Substitutions in a minibinder against a cyanobacterial DUF2267 protein

The target was a DUF2267 domain-containing protein from Cyanophyceae, possibly a single domain of it.

Target sequence: MADPQELSAQFLTREESIKVDAALLTSQDKFVTRLALYALKSLKQIAQETGAPIENITPQQLSAWIEKDETFKQEIENDATFEDFFTRLVISSLNPLKQVSQAANLPIEDLTVEQVIAWFEKQAKLK

Starting minibinder: NDSEKLTKKELKKALRLIFEVAESLAKLNGYSEKEKQELIAEMKKYPASMYKLQKILMGPDFDKH

All structures and outcomes were computed rather than measured, with each effect judged by comparing predicted interfaces.

The first round combined S24Q+L53H. The binder's S24, in helix 1, had hydrogen-bonded to target D29, while L53, in helix 3, lay against target F31, F82 and F86. The variant was predicted to bind worse than the starting design. The pose shifted: Q24 kept the hydrogen bond, but H53 left F31 and F86 and bonded to target D79. A polar ring may have suited this aromatic patch poorly.

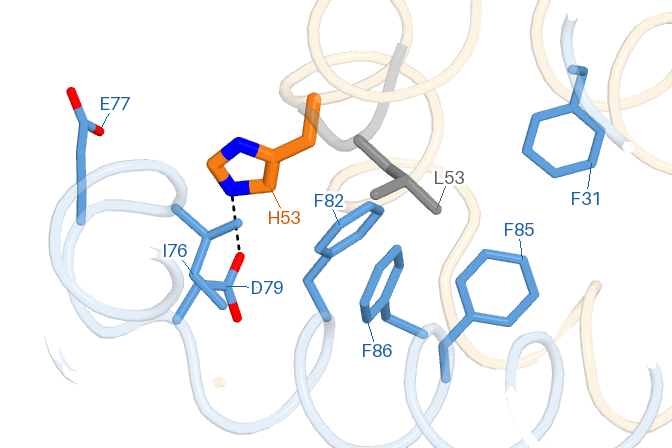
L53H near target F31, D79, F82 and F86, with the old side chain gray, the new one orange and target residues blue. Here and below, any dashes link polar atoms that lie close in one sampled model; the text counts only contacts that most of the models share.

E42N+L53F changed the same leucine and, in helix 2, the glutamate that formed a salt bridge with target R88. It was predicted to bind far more weakly. F53 reached target F11 and L35 but left F82, and the neutral N42 only grazed R88. Either the lost charge pair or the bulkier ring could have been responsible.

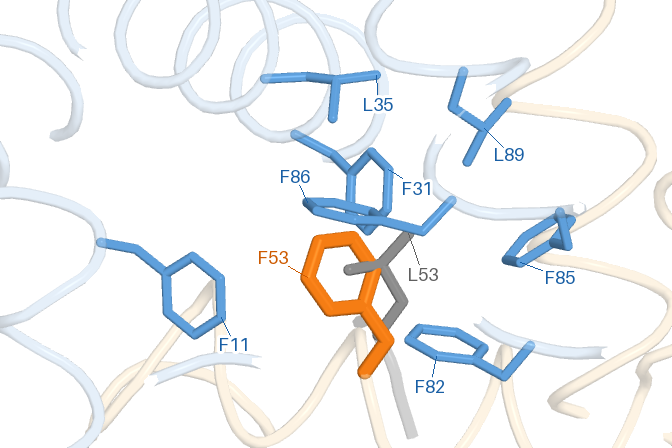
L53F among target F11, F31, L35, F82 and F86.

Next came M43T+K52Y. Binder M43, in helix 2, had rested on target F85 and L89, and K52, in helix 3, on target F82. The calculation strongly disfavored the pair. No reliable pose emerged, so contacts could not explain the result.

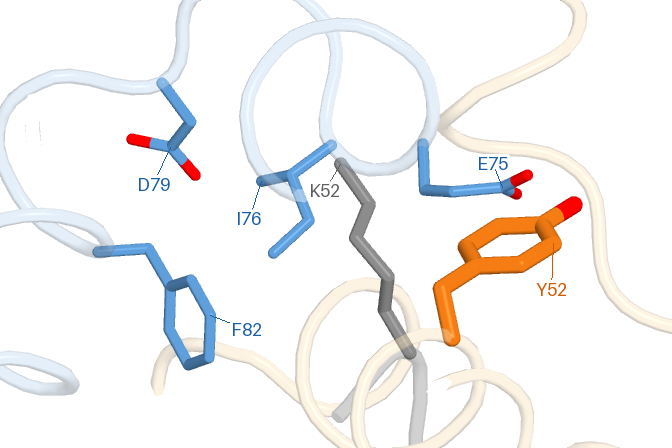
K52Y beside target E75, I76, D79 and F82.

L28S+L57F altered both ends of the interface. In helix 1, L28 had touched target W119, F120 and Q123, with a backbone hydrogen bond to Q99; in helix 3, L57 had met target F11, F31 and L35, with a backbone bond to R34. This variant was predicted to bind better and became the best design so far. S28 retained only W119, whereas F57 added packing against R34 and F86. The ring plausibly filled the hydrophobic pocket more completely, though neither substitution was tried alone.

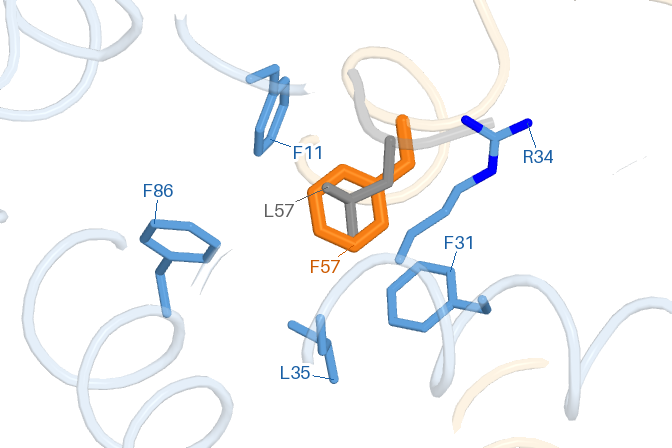
L57F among target F11, F31, R34, L35 and F86.

With both carried forward, Y46L+F57Y changed that new phenylalanine and a loop tyrosine that lay on target T81 and F85 and hydrogen-bonded to D84. The combination was predicted to be severely damaging. The complex could not be modelled with confidence, leaving the cause unresolved.

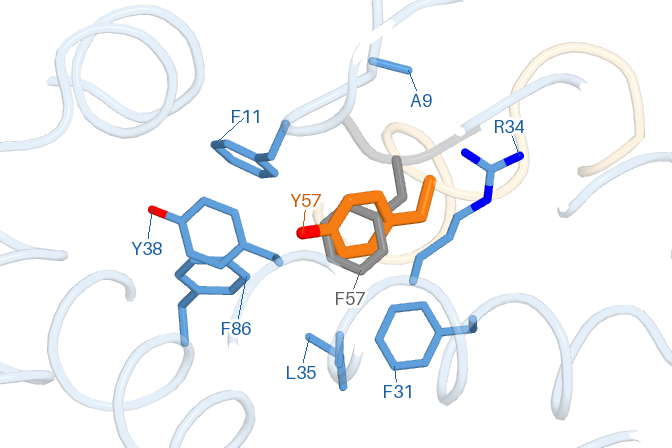
F57Y near target F11, F31, R34, L35 and F86.

V21M+F57K replaced a helix 1 valine touching target F31, along with the pocket-filling F57. Predicted binding was much worse. The binder shifted, and although M21 still met F31, K57 lost target F11, L35 and F86. A charged side chain was probably a poor match for these nonpolar surroundings.

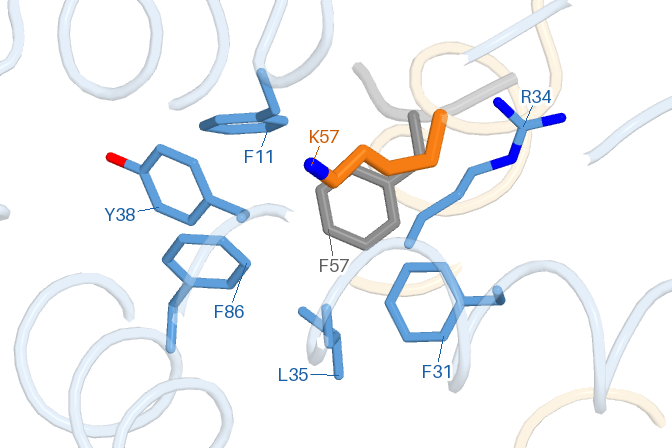
F57K with target F11, F31, R34, L35 and F86.

The following round tried M43L+I56L. In the best design so far, M43 touched target F85, and I56, in helix 3, touched target F72 and E75. The pair was predicted to be tolerated, without a gain, and was not kept. L43 stayed on F85 and L56 traded E75 for F11, so similar hydrophobic residues apparently did similar work.

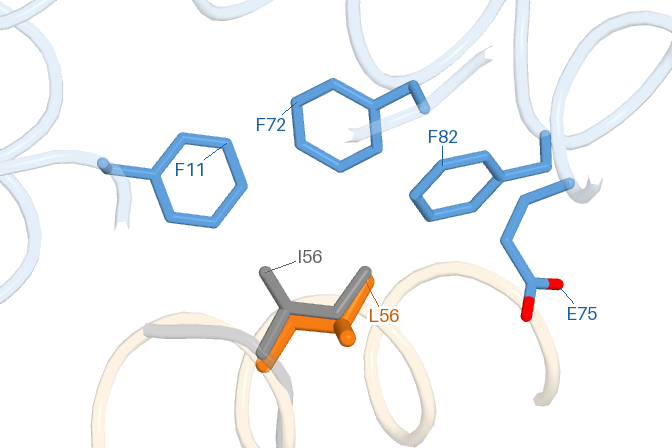
I56L beside target F11, F72 and E75.

K5I+N29H involved a loop lysine that brushed target D79 and a helix 1 asparagine that lay on target P96 and hydrogen-bonded to the backbone of S92. It was predicted to impair binding greatly. I5 made no lasting contact, while H29 preserved the asparagine's contacts and added target N95. Binder K27 lost a hydrogen bond to the backbone of target Q123, but that hardly explained so large a drop.

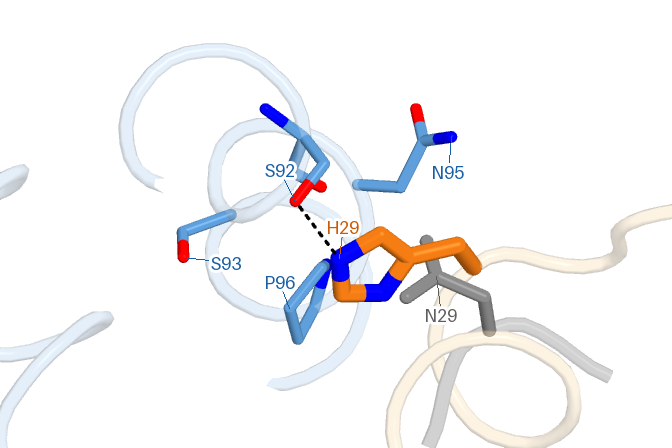
N29H next to target S92, N95 and P96.

E20H+F57Y changed a helix 1 glutamate resting on target Q28 and revisited F57 in its pocket. This design was predicted to bind far more weakly. In a shifted pose, H20 gained a hydrogen bond to target D29, but Y57 lost target L35 and F86. Both tyrosine variants had fared badly, suggesting that the pocket did not welcome a hydroxyl, though each carried another substitution.

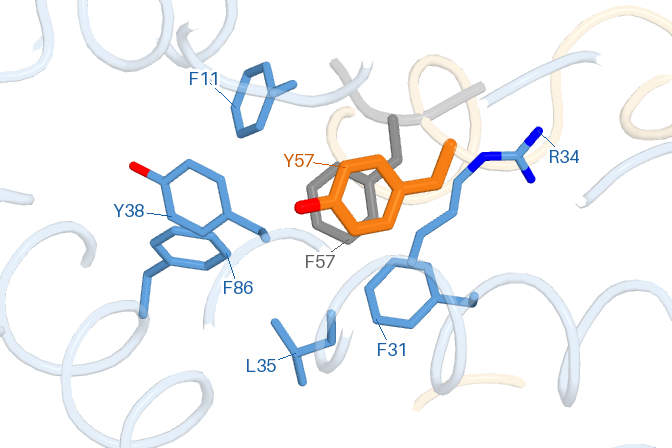
F57Y among target F11, F31, R34, L35 and F86.

F62W+D63F changed helix 4 residues that had no stable contact with the target. Predicted binding was essentially unchanged, and neither was retained. W62 reached target S17 and R34, while F63 stayed unengaged. Extra aromatic surface at this edge seemed to offer little.

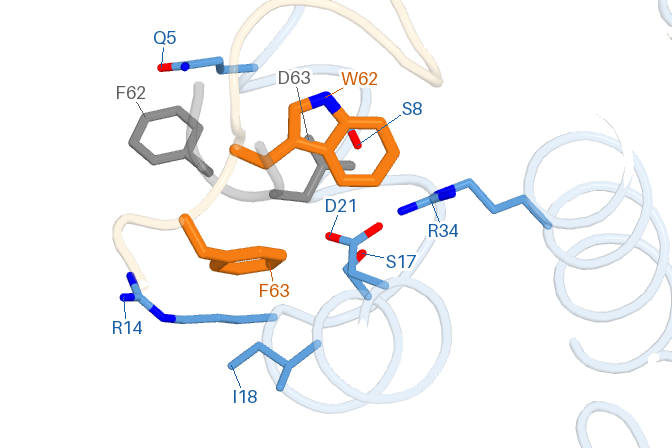
F62W+D63F near target S17, D21 and R34.

M43Y+K52L replaced the methionine on target F85 and the lysine that touched target F82 and now formed a salt bridge with D79. The calculation heavily disfavored it. As with the earlier change to these two positions, no dependable pose was obtained. Losing the lysine was common to both, but so was placing a hydroxyl-bearing residue at 43.

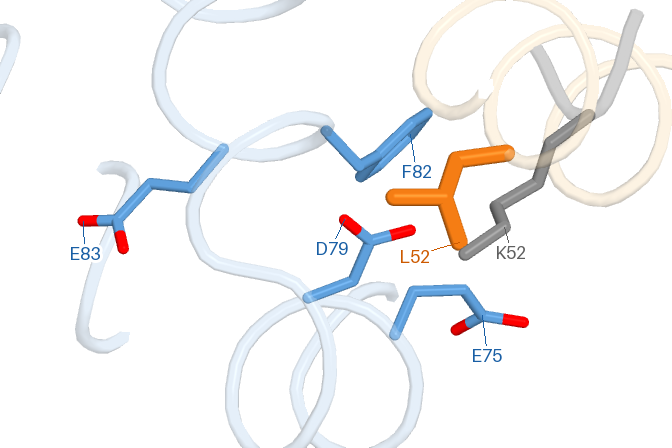
K52L laid onto the earlier design's pose, near target E75, D79, F82 and E83.

In L25F+Q54M, the old helix 1 leucine had touched target V32, and the old helix 3 glutamine target F31. The variant was predicted to bind much more tightly and became the best design so far. The pose shifted, with F25 spanning target V32, L35, L89 and S92, and binder N29 and Y31 hydrogen-bonding to S92. M54 remained on F31. Broader packing by the ring and a less polar neighbor for F31 may both have contributed.

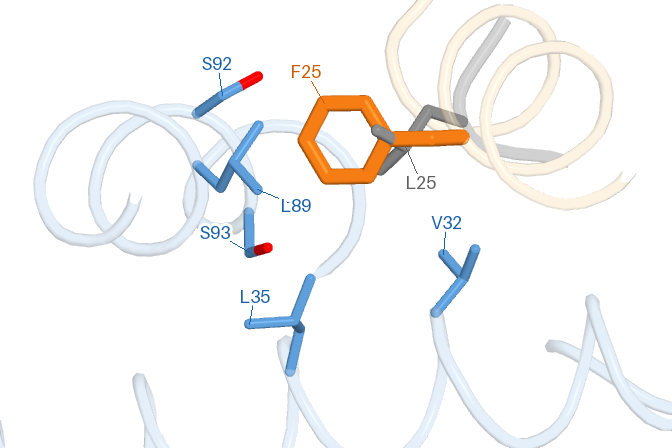
L25F among target V32, L35, L89 and S92.

On this new background, M43I+K55T changed the methionine on target F85 and a helix 3 lysine with no persistent target contact. It was predicted to bind far worse. I43 still touched F85 and T55 remained free, but binder V21, P60 and D61 lost contacts with target Q28, D21 and S27, respectively. Both new residues were beta-branched, which could have strained their helices; the local contacts offered no explanation.

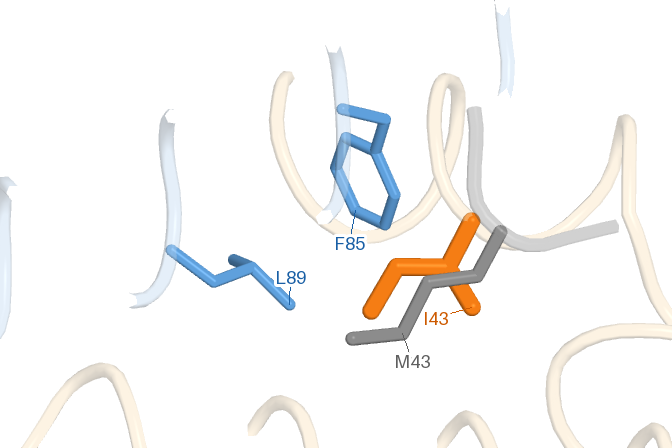
M43I beside target F85 and L89.

V21S+K27E addressed helix 1, where V21 touched target Q28 and F31, and K27 sat close to the like-charged target K127. The calculation found little difference, and the pair was not adopted. E27 formed a salt bridge with K127, while S21 kept only F31. A gain and a loss may have cancelled, or neither mattered much.

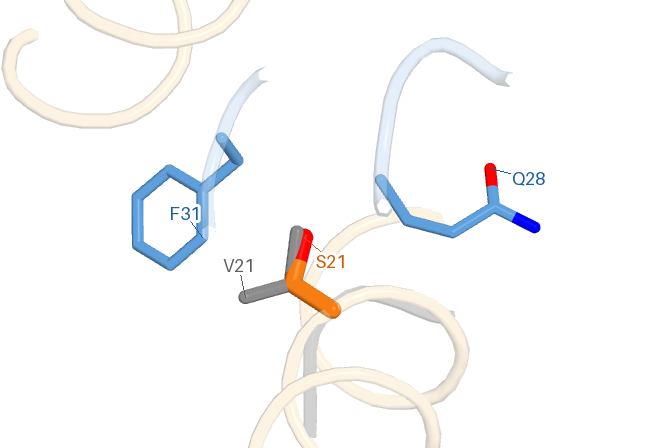
V21S near target Q28 and F31.

V21I+F57W enlarged that valine and the phenylalanine seated among target F11, F31, R34, L35 and F86. The substitutions were predicted to impair binding. Both positions kept their partners and W57 added target Y38, although binder D61 no longer packed against target K30. Tryptophan may have been too large, but the contacts did not settle this.

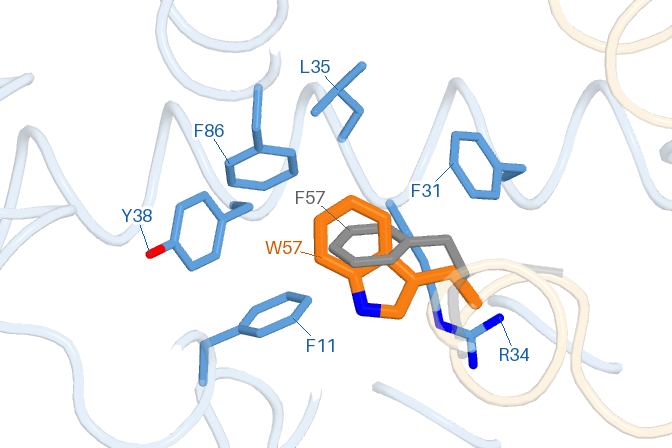
F57W among target F11, F31, R34, L35, Y38 and F86.

K5N+K27D removed two binder lysines, K5, by now paired with target E77, and K27, beside target K127. It was predicted to be tolerated but no better, and was set aside. N5 lost the salt bridge and D27 scarcely reached K127. These peripheral charges probably counted for little.

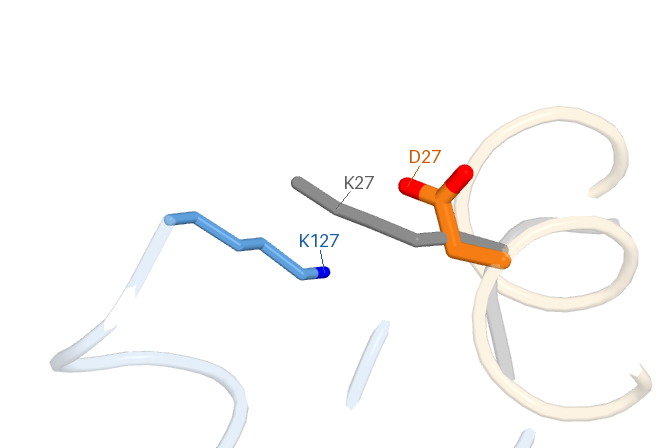
K27D next to target K127.

G59L+D61Y changed a loop glycine that skimmed target D21 and R34, and a helix 4 aspartate that touched target S27 and formed a salt bridge with K30. Weaker binding was predicted. L59 reached target P4 and Q5, but Y61 kept only S27, and binder F57 lost target F86. The missing salt bridge or the loss of glycine's flexibility may have outweighed the added packing.

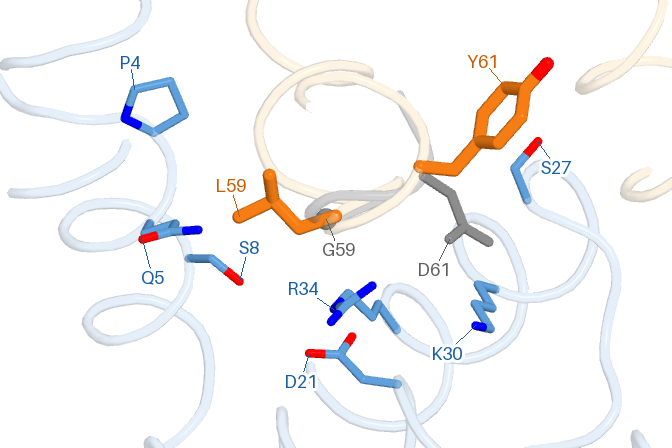
G59L+D61Y near target P4, Q5, S27, K30 and R34.

M43F+P60S replaced the methionine on target F85 and a helix 4 proline resting on target D21. The calculation neither favored nor disfavored it, so it was not kept. F43 added target L89, while S60 made only glancing contact with D21 and Q5. Position 43 evidently had room for a ring, without a net benefit in this pairing.

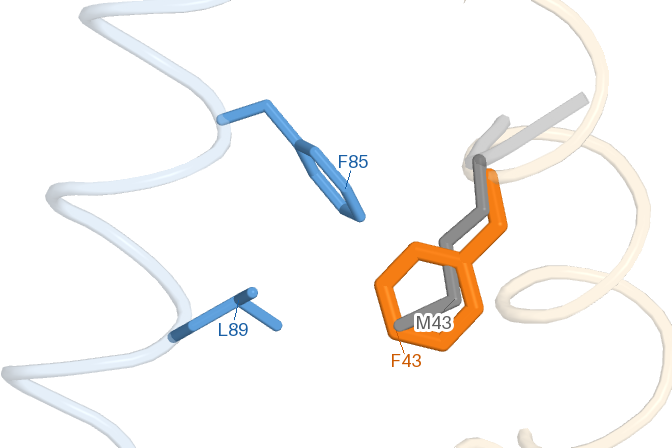
M43F against target F85 and L89.

The best design overall carried L25F+L28S+Q54M+L57F and was predicted to bind far better than the start, with a confidently modelled interface.

Final minibinder: NDSEKLTKKELKKALRLIFEVAESFAKSNGYSEKEKQELIAEMKKYPASMYKLMKIFMGPDFDKH

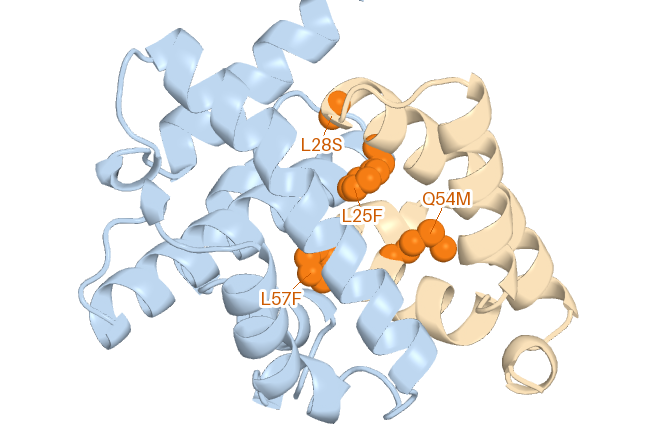
The final complex, with the target pale blue, the binder pale orange and side chains that differ from the start as orange spheres.

The predictions favored a binder that covered the target's hydrophobic surface with well-fitted nonpolar side chains, although paired substitutions left individual contributions uncertain. They favored phenylalanine at binder position 25, against target V32, L35 and L89, and at 57, against target F11, F31, L35 and F86. Leucine at 53 and methionine at 54 completed the packing around target F31, while methionine, leucine or phenylalanine appeared acceptable at 43, over target F85. Around this core, they supported keeping binder E42 and D61 opposite target R88 and K30, N29 at target S92, Y46 at target T81, and K52 near the target's acidic loop.

The calculation disfavored variants with tyrosine, lysine or tryptophan at binder position 57, histidine or phenylalanine at 53, threonine, isoleucine or tyrosine at 43, and leucine in place of G59. Reversing the charge at 27 or adding aromatics at 62 and 63 brought no predicted advantage.